Interviewer: The target is a DSBA oxidoreductase from Pseudomonadota; the sequence shown may be one domain of it.
Target sequence: MKIYYLFDPLCGWCYGASATLQKLNEIYPLTLTPTGLFYQCGRKMDADFARYAWSNDQRIEKLTDQPFSQAYLENVLQGQGEFNSANSLLALTAVQQIAPEKELTVLVALQKARYVDGLDNADLTVVEQVLHKLNLSQSVPLLSEQSTKVALEQRLQFGQQLAKNCGVQGVPQLIVEKDERLHIVPSQLLYGDVQSLDSYLKGL
Starting design, a nanobody numbered sequentially along its chain: EVQLVESGGGLVQAGGSLRLFCAASGFTSDDLPWAWLRQAPGKRREWVALIDQFGDTYYADSVKDRFTISRDNAKNTVSLQMNSLKPEDTAIYFCARVQYLAPVLWGQGTQVTVSS

Co-folded model of the target and the binder:
Amino acid sequence: MKIYYLFDPLCGWCYGASATLQKLNEIYPLTLTPTGLFYQCGRKMDADFARYAWSNDQRIEKLTDQPFSQAYLENVLQGQGEFNSANSLLALTAVQQIAPEKELTVLVALQKARYVDGLDNADLTVVEQVLHKLNLSQSVPLLSEQSTKVALEQRLQFGQQLAKNCGVQGVPQLIVEKDERLHIVPSQLLYGDVQSLDSYLKGL
Amino acid sequence: EVQLVESGGGLVQAGGSLRLFCAASGFTSDDLPWAWLRQAPGKRREWVALIDQFGDTYYADSVKDRFTISRDNAKNTVSLQMNSLKPEDTAIYFCARVQYLAPVLWGQGTQVTVSS
């Protein structure tokens, strides 16, 4: 059984699922499979869109109990940054190469930086600070390496092709490969009790 | 494959009204928001209006109280009623399906031209 987790570091619904996925990862190894929803997007937040984004994120908080802080509203949604997951994705790819068992921990820390601490994880300086705090300073030089970018783009191509083959249109998503079959996990299970998700996976 | 097709664009005098329609062909989920975006000559594409999967609506300040977005899940359609049109509303209007904060499926666009 192989479990693919389709995600983007700047997706609030992925942050909403993070608690359940951390608990799931204590039971099953997860293959983090970025799809690039915000990869090199370049879109700036404007005031009208920030109001929608905040309202949507408050709905995520209600459904998941994952906090979206006032600092996130003020410093990220109302800030001058672009929606671009490239730097966070480069960090995850570098970590996958040198300490793959820490990749999910890095993803969760990048999400916490954005949604709790109000630090824009599209910003390279923020990404580097997260890596340093997690004692992964050796990954920081890799963020500027062309080979890391090539590896990231190969991961994105794989994730996008997997999503296409399964008819999946969004993130977060779990896709399970078992007995040469692909199973799409119902998205509601990512936001609930981990035992319900575990029972679903054991029934495949 | 899902395609989005816009209609209802055209030429209109300032102060007039138009109603845009967009239909999805094939399977599409009620769980995704619909949006209208527009692109004026020489400008970036900008958000105009969004209606989420729960029916809540959001508008750019420049169109608030003049434009109304609505959706019909049974027909897989979204519409944009545009009243009190101004020359500044001249643009190509695109409908989109949105995932979280990203437009992920686009139509080809329909031209709206508002003459003074």
């Amino acid at each position: 059984m192989k479990i693919y987790y389709l995600f983007d570091p700047l997706c609030g619904w992925c942050y909403g699922a993070s608690a359940t996925l951390q608990k799931l990862n204590e039971i099953y190894p997860l293959t983090l499979t970025p799809t690039g929803l915000f990869y090199q997007c370049g879109r700036k937040m404007d005031a009208d869109f920030a109001r929608y984004a905040w309202s949507n994120d408050q709905r995520i908080e209600k459904l998941t109990d994952q906090p979206f802080s006032q600092a996130y509203l003020e410093n990220v949604l109302q800030g001058q940054g672009e929606f671009n997951s490239a730097n966070s994705l480069l960090a995850l790819t570098a970590v996958q190469q040198i300490a793959p068992e820490k990749e999910l921990t890095v993803l969760v820390a990048l999400q916490k930086a954005r949604y709790v601490d109000g630090l824009d994880n599209a910003d390279l300086t923020v990404v580097e600070q997260v890596l340093h705090k997690l004692n992964l300073s050796q990954s920081v030089p890799l963020l500027s390496e062309q080979s890391t970018k090539v590896a990231l783009e190969q991961r994105l191509q794989f994730g996008q092709q997997l999503a296409k083959n399964c008819g999946v249109q969004g993130v977060p998503q779990l896709i399970v490969e078992k007995d040469e079959r692909l199973h799409i996990v119902p998205s509601q299970l990512l936001y609930g009790d981990v035992q319900s998700l575990d029972s679903y996976l054991k029934g495949l | 494959e899902v395609q989005l097709v816009e209609s209802g664009g055209g030429l209109v005098q300032a102060g007039g009204s138009l109603r845009l329609f967009c239909a999805a062909s094939g399977f599409t989920s009620d769980d995704l928001p619909w949006a209208w975006l527009r692109q004026a000559p020489g400008k970036r594409r900008e958000w105009v209006a969004l209606i989420d999967q729960f029916g809540d609506t959001y508008y750019a300040d420049s169109v608030k109280d003049r434009f109304t977005i609505s959706r019909d899940n049974a027909k897989n359609t979204v519409s944009l009623q545009m009243n009190s049109l101004k020359p500044e509303d001249t643009a190509i209007y695109f409908c989109a399906r949105v995932q979280y904060l990203a437009p992920v499926l686009w139509g080809q666009g329909t031209q709206v031209t508002v003459s003074s």

Designer: The structures and binding outcomes discussed here are all computer estimates based on predicted interfaces, and none has been measured.

Interviewer: Step 1 makes two mutations in the starting design: Y58W in CDR2 and L101N in CDR3. One enlarges an aromatic, the other swaps a greasy side chain for a polar one. What happens?

Designer: The pair is predicted to be tolerated, with no real change, so the reference stays as it is. In the reference, Tyr58 packs against the target's Tyr52 and Ser55 and hydrogen-bonds to Ser55. Trp58 gives up Ser55 but reaches the target's Asp48 and Phe49. Leu101 sits among the target's Phe38, Phe49, Tyr52, Ala53 and Phe83, while Asn101 keeps only Phe49 and Ala53. The wider aromatic may offset the poorer fit at 101, but the pair can't be separated.

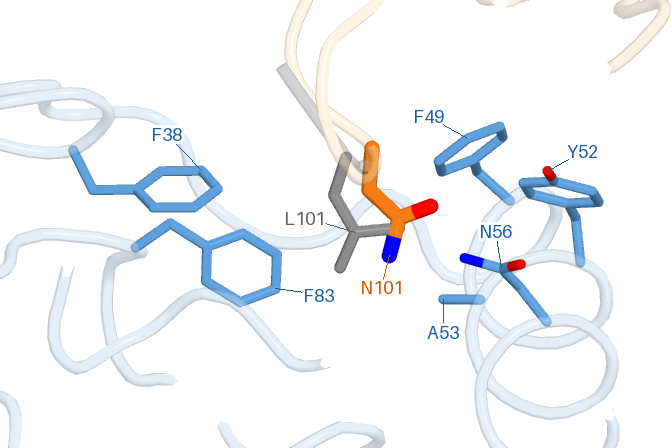
L101N, with the old side chain in gray, the new one in orange and target residues including Phe38, Phe49, Tyr52 and Phe83 in blue. Dashes in these pictures mark polar contacts in a single prediction; the text goes by what most predictions agree on, which may be fewer bonds.

Interviewer: Step 2 changes neighbours in CDR3, Y100F and L101W. The first removes only a hydroxyl. Does the loop accept both?

Designer: No, the pair is predicted to impair binding, and the reference stands. Tyr100 normally packs among the target's Cys11, Gly12, Trp13, Phe38, Asp57 and Ile60, with hydrogen bonds to Asp57 and the backbone of Gly12. Here the pose shifts: Phe100 lands on the patch Leu101 used to fill, and Trp101 moves to the target's Arg43, Phe49 and Tyr52. Phenylalanine has no hydroxyl with which to replace the lost hydrogen bonds, which probably contributes.

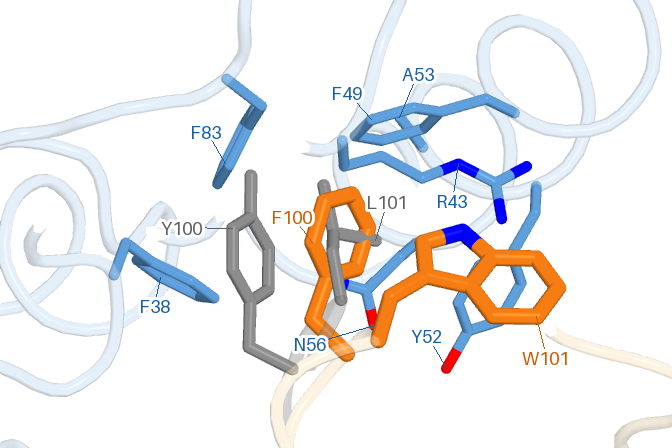
Y100F and L101W, drawn with the target's Phe38, Arg43, Phe49, Tyr52 and Phe83.

Interviewer: Step 3 is a single mutation, L101P, again in CDR3. Proline is nonpolar too, so is that enough?

Designer: It is predicted to be highly damaging, and the reference is unchanged. The model no longer settles on a reliable placement for the nanobody, so there are no new contacts to compare with leucine's place among the target's Phe38, Phe49, Tyr52, Ala53 and Phe83. A likely reason is proline's rigidity, which restricts the shapes the loop can take.

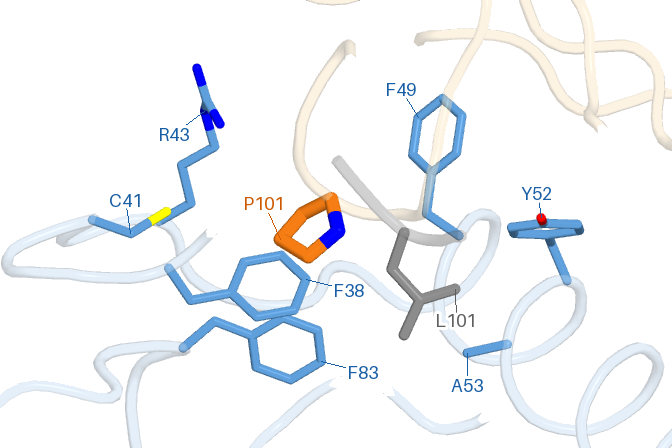
L101P, with the target's Phe38, Phe49, Tyr52, Ala53 and Phe83 among the residues shown.

Interviewer: Step 4 goes back to CDR2 with Y58Q alone. Glutamine can still hydrogen-bond. Does that suffice?

Designer: The modelled interaction gets weaker, so the mutation isn't carried forward. Gln58 still packs on the target's Tyr52 but loses both the packing and the hydrogen bond to Ser55. Elsewhere, Asp61's backbone hydrogen bond to the target's Asp48 goes, as does Gln99's bond to the backbone of Val171. Glutamine lacks an aromatic ring to lay against this surface, which plausibly explains part of the loss.

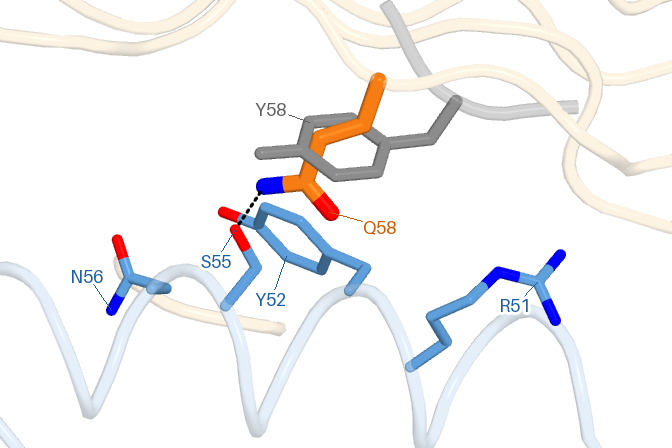
Y58Q beside the target's Arg51, Tyr52, Ser55 and Asn56.

Interviewer: Step 5 combines F54L and Y59W, both in CDR2. What do they do together?

Designer: Very little: binding is predicted to stay about level, and the reference is kept. Phe54 packs on the target's Arg59, whereas Leu54 scarcely meets it. Position 59 starts with only slight contact to the target's Asp48 and Arg51; with tryptophan there, its backbone hydrogen-bonds to Asp48. Nearby, Tyr58 trades Ser55 for Asp48. Small gains and losses may simply cancel.

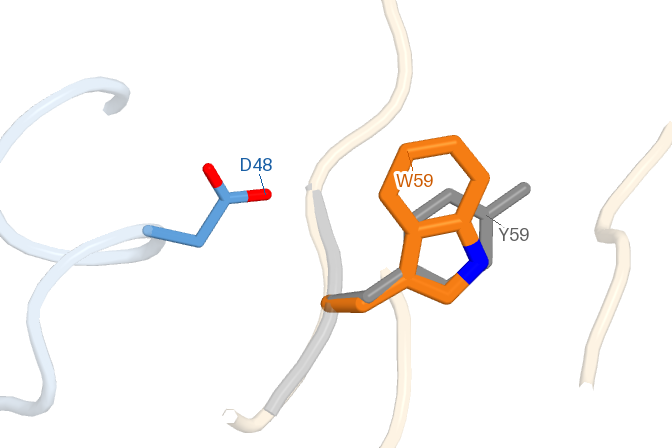
Y59W near the target's Asp48, with the old binder laid onto the new pose.

Interviewer: Step 6 puts asparagine at two greasy positions, L50N in CDR2 and L101N in CDR3. How does the interface take it?

Designer: The pair is predicted to impair binding, leaving the reference in place. Asn50 keeps leucine's packing on the target's Tyr52 and even adds a hydrogen bond to it. Asn101 retains Phe49 and Tyr52 but loses Phe38, Ala53 and Phe83; its backbone picks up a hydrogen bond to Arg43. Trp47 also leaves the target's Phe49. Trading greasy surface for polar groups probably costs more than the new hydrogen bonds return. L101N was neutral beside Y58W, so it can't be blamed alone.

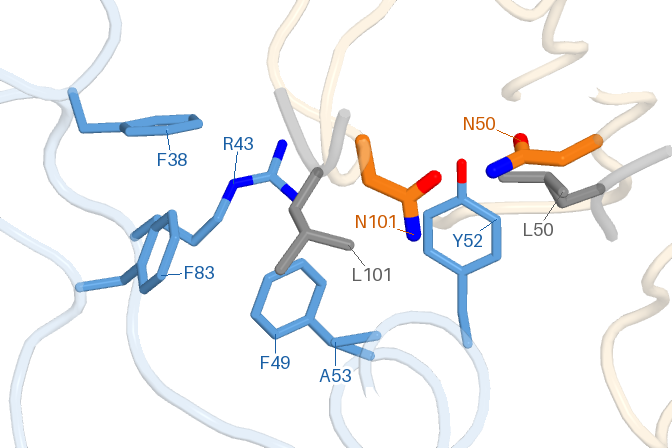
L50N and L101N, with the target's Phe38, Arg43, Phe49, Tyr52 and Phe83.

Interviewer: Step 7 pairs P33G in CDR1 with V104L in CDR3. Do these gentle changes matter?

Designer: They are predicted to be damaging as a pair, so the reference holds. The contacts don't really explain it. Pro33 has only a marginal touch on the target's Tyr52, and Gly33 has no lasting one. Leu104 brushes the target's Leu37, as valine did, and now Gln169 as well. Leu32 even gains packing on Gln169, while Ala60 loses Asp48.

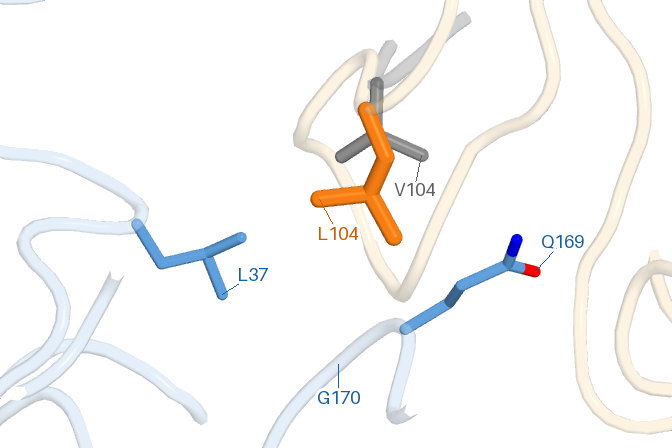
V104L near the target's Leu37, Gln169 and Gly170.

Interviewer: Step 8 brings P33K in CDR1 and Y100T in CDR3. Threonine keeps a hydroxyl but drops the ring. Is the hydroxyl enough?

Designer: Apparently not: the pair is predicted to weaken binding severely, and the reference remains. No dependable placement emerges, so the new side chains can't be assigned contacts. What is at stake is Tyr100's packing around the target's Cys11, Gly12, Trp13 and Phe38, which threonine is too small to reproduce. That probably matters, though the new lysine's share is unknown.

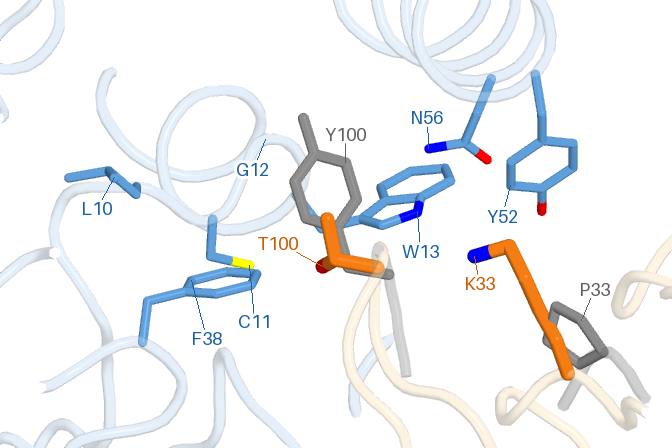
P33K and Y100T, with target residues including Cys11, Gly12, Trp13, Phe38 and Tyr52.

Interviewer: Step 9 is Y58S in CDR2, on its own. What does this small polar residue do?

Designer: It is predicted to impair binding, and tyrosine stays in the reference. Ser58 makes only faint contact with the target's Tyr52 and loses Ser55 altogether, both packing and hydrogen bond. As with glutamine, the aromatic ring is gone, and serine is smaller still.

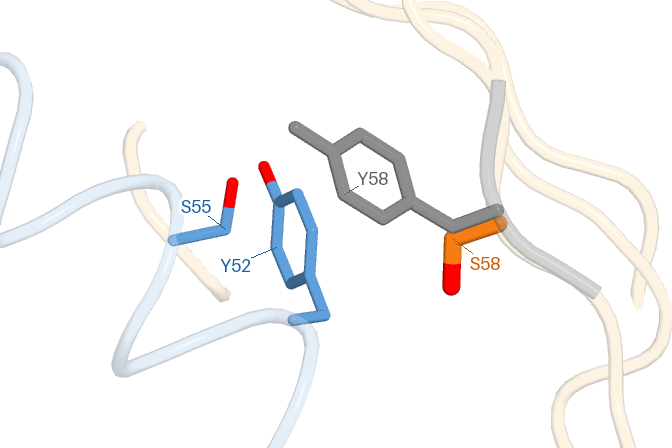
Y58S beside the target's Tyr52 and Ser55.

Interviewer: Step 10 joins Y59H in CDR2 to A102W in CDR3. Does a big aromatic at 102 find a use?

Designer: Not one that shows: predicted binding is essentially unchanged, and the reference carries on. Ala102 packs on the target's Leu37 and Phe38; Trp102 keeps only Phe38. His59 has no steady contact with the target. The pose shifts, giving Phe54 packing on the target's Trp13 and Asp31 a hydrogen bond to Ser187, while Trp47 loses Phe49. Extra size at 102 evidently doesn't guarantee extra contact.

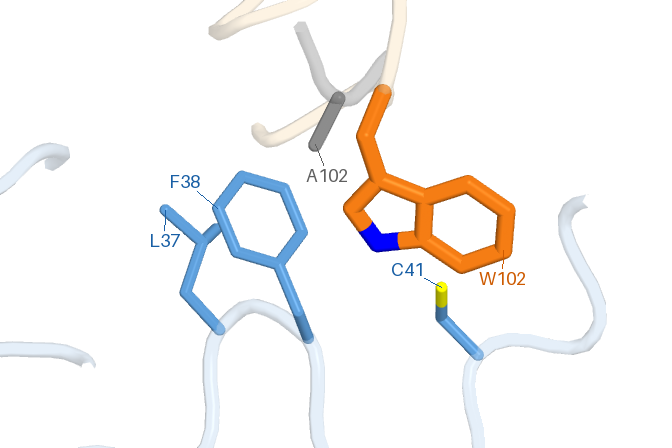
A102W with the target's Leu37, Phe38 and Cys41.

Interviewer: Step 11 makes F54Y in CDR2 and Q99N in CDR3. Both are conservative. Any effect?

Designer: Yes, the pair is predicted to improve binding, and both mutations enter the reference. Tyr54 packs on the target's Arg59 just as phenylalanine did. Asn99 keeps glutamine's packing on Leu37 and Gly170 and its hydrogen bond to the backbone of Val171, and now packs on Val171 too. Thr28 gains a hydrogen bond to the target's Gln169, though Tyr58 loses its bond to Ser55. The shorter amide may simply fit more closely here, but the pair doesn't reveal which mutation helps.

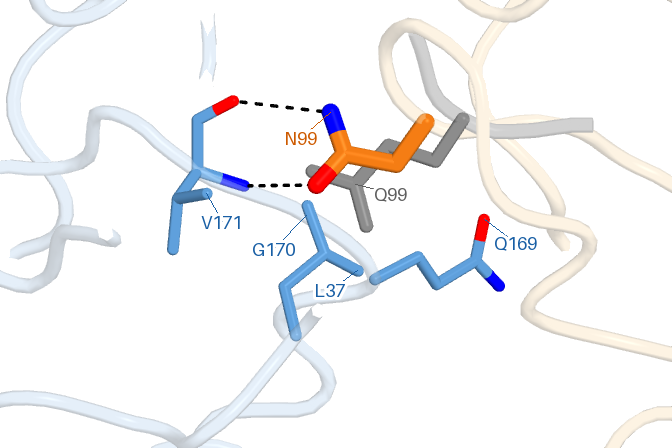
Q99N with the target's Leu37, Gln169, Gly170 and Val171.

Interviewer: Step 12 starts from that new reference and adds S29E in CDR1 and Y100N in CDR3. Can asparagine stand in for the tyrosine?

Designer: The modelled interaction gets weaker, so neither mutation is kept. Asn100 packs only on the target's Cys11. It gains hydrogen bonds to the backbones of Gly12 and Trp13 but loses the one to Asp57, along with packing on Phe38 and Ile60. The backbones of Phe27 and residue 29 also stop hydrogen-bonding to Gln169. Asparagine is probably too small to fill tyrosine's site, though S29E may contribute.

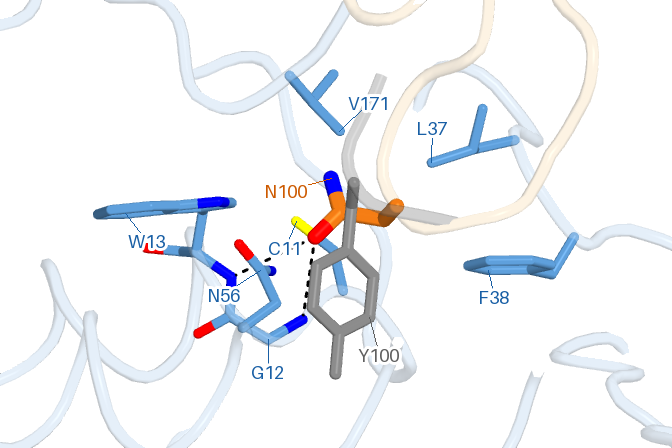
Y100N with target residues including Cys11, Gly12, Trp13, Phe38 and Asn56.

Interviewer: Step 13 tries Y100N again, this time with T28V in CDR1. Does the different partner change the picture?

Designer: No, binding is again predicted to suffer, and the reference is retained. Asn100 packs on the target's Cys11 and Trp13 and hydrogen-bonds to the backbones of Trp13 and Val171, but Phe38, Asp57 and Ile60 are lost. Val28, with no polar group in its side chain, loses threonine's hydrogen bond to Gln169. Two losses with different partners point towards Y100N without isolating it.

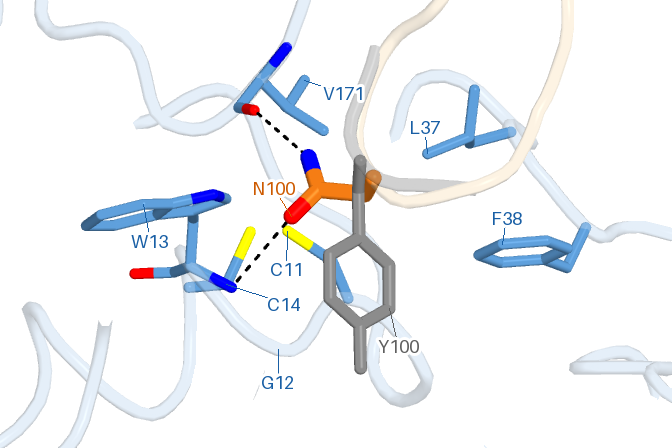
Y100N with target residues including Cys11, Trp13, Phe38 and Val171.

Interviewer: Step 14 pairs D52E in CDR2 with Y100F in CDR3. One keeps the charge, the other keeps the ring. Is that close enough?

Designer: Far from it: the pair is predicted to be severely damaging, and the reference stays put. Asp52 forms a salt bridge with the target's Arg59; the longer Glu52 hydrogen-bonds to Tyr52 instead. Phe100 leaves Cys11, Gly12 and Trp13 for Asn56 and Phe83, keeping only Phe38. Tyr54 also comes off Arg59. Losing both the salt bridge and the tyrosine hydroxyl likely hurts, in proportions the pair can't show.

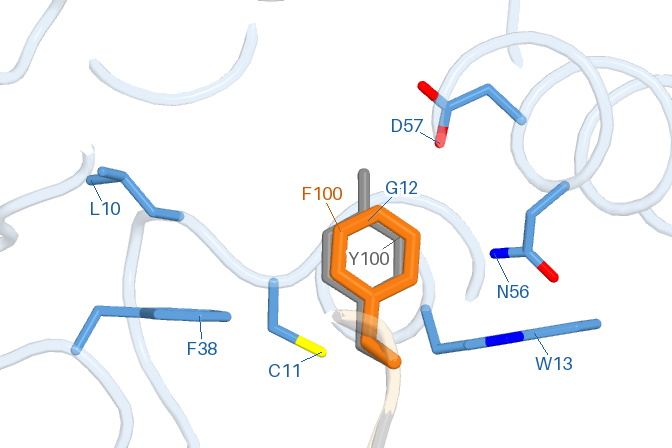
Y100F with target residues including Cys11, Trp13, Phe38, Asn56 and Asp57.

Interviewer: Step 15 makes Y58L in CDR2 and Y100H in CDR3. Histidine is aromatic and polar. Does it pass for tyrosine?

Designer: The combination is predicted to weaken binding greatly, and the reference is unaltered. His100 does keep the target's Cys11, Gly12, Trp13 and Phe38, and hydrogen-bonds to the backbone of Gly12, but it loses Asp57 and Ile60. Leu58 holds Tyr52 and drops Ser55. Histidine's smaller ring may not reach as far as tyrosine, yet these modest contact losses don't fully account for so large a drop.

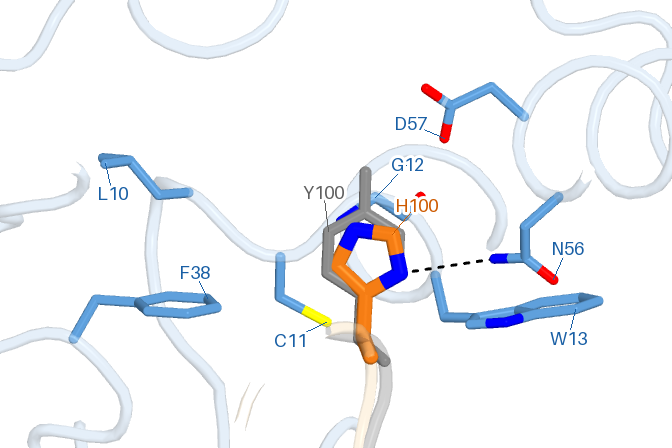
Y100H with target residues including Cys11, Trp13, Phe38 and Asp57.

Interviewer: Step 16 changes CDR3 neighbours, L101S and A102Y. Can a larger residue at 102 cover for a smaller one at 101?

Designer: It doesn't appear to: the pair is predicted to impair binding, so the reference is kept. Ser101 holds the target's Phe49 and Tyr52 but loses Phe38, Ala53 and Phe83. Tyr102 keeps Leu37 and Phe38 and adds Cys41. Trp47 also loses Phe49. Small, polar serine probably can't fill leucine's greasy site, whatever Tyr102 adds.

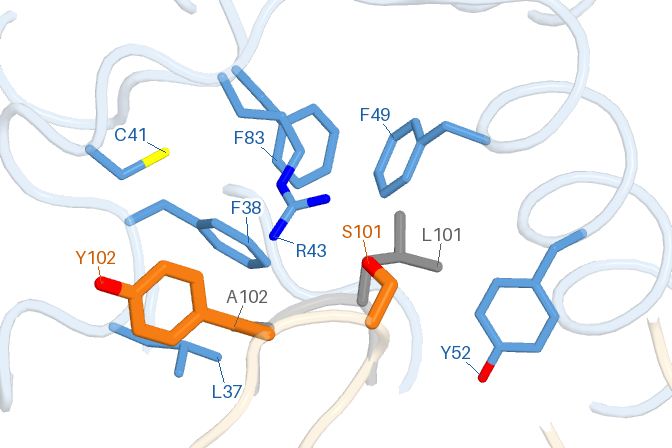
L101S and A102Y with target residues including Leu37, Phe38, Cys41, Phe49 and Phe83.

Interviewer: Step 17 is D52N alone, in CDR2. It removes a negative charge. What does that do?

Designer: It is predicted to be advantageous, and Asn52 joins the reference. The salt bridge from Asp52 to the target's Arg59 disappears; Asn52 instead packs on Tyr52 and hydrogen-bonds to Asn56. Arg59 still has a salt-bridge partner in the binder's Asp56. Tyr58 gains a hydrogen bond to the target's Asp46, while Trp47 moves from Phe49 to Arg43. A neutral amide plausibly suits Asn56 well, and one acid may be enough for Arg59.

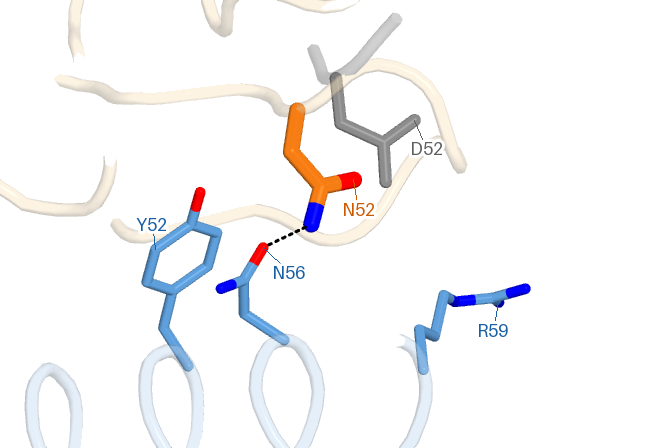
D52N with the target's Tyr52, Asn56 and Arg59.

Interviewer: Step 18 builds on that with P33G in CDR1 and L50A in CDR2. Both trim the side chain. With what result?

Designer: The modelled interaction gets stronger, and both mutations are carried forward. Ala50 still packs on the target's Tyr52 but leaves Phe49, which Trp47 regains. Gly33 makes no steady contact. Thr28 and Leu32 now pack on Gln169, while Asn52 and Asp56 come off Tyr52. Alanine is small and nonpolar, so it can probably keep the useful part of leucine's contact. Why the pair improves on the reference isn't clear from the contacts.

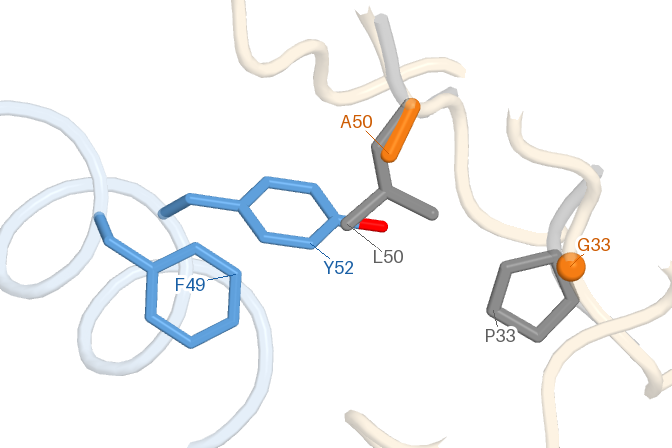
P33G and L50A with the target's Phe49 and Tyr52.

Interviewer: Which design is the overall best, then?

Designer: The one from step 18, carrying P33G, L50A, D52N, F54Y and Q99N. It is predicted to bind far better than the starting design, with a confidently modelled interface.
Best design: EVQLVESGGGLVQAGGSLRLFCAASGFTSDDLGWAWLRQAPGKRREWVAAINQYGDTYYADSVKDRFTISRDNAKNTVSLQMNSLKPEDTAIYFCARVNYLAPVLWGQGTQVTVSS

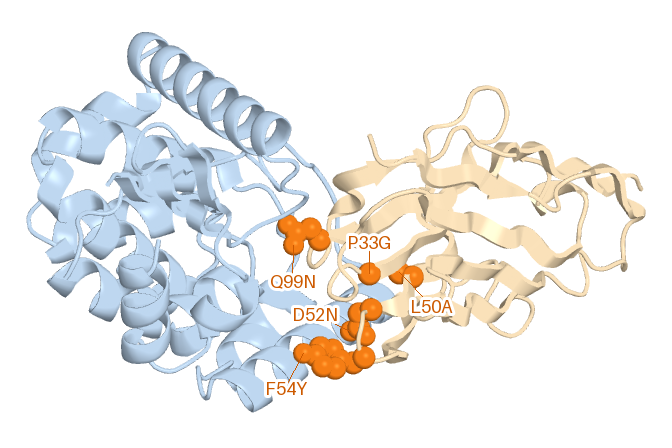
The whole complex, target in pale blue and binder in pale orange, with the side chains that differ from the start as orange spheres.

Interviewer: What does this target want from a binder?

Designer: Above all, the predictions favor tyrosine at 100, packed among the target's Cys11, Gly12, Trp13, Phe38 and Ile60 and hydrogen-bonded to Asp57. Phenylalanine, threonine, asparagine and histidine all come with losses, though always alongside another mutation. Next to it, 101 favors leucine against Phe38, Phe49, Tyr52, Ala53 and Phe83. Proline alone is highly damaging there; serine and tryptophan appear only in losing pairs, and asparagine is neutral at best.

Position 58 wants an aromatic over Tyr52: glutamine and serine each fail alone, while tryptophan is tolerated in a pair. At 52, neutral asparagine beats aspartate in a clean comparison, with Asp56 left to pair with Arg59. Tyrosine at 54, beside Arg59, and asparagine at 99, against Leu37, Gly170 and Val171, are favored as a pair, their separate shares unknown. Alanine at 50 looks suitable on the same terms, since it arrives with P33G, a mutation that also appears in a losing pair.

What to avoid is polar or rigid replacements in the greasy patch around Phe38 and Phe49, and the loss of tyrosine's ring or hydroxyl at 100. Bulk at 102 brings no predicted gain in either pair that tries it.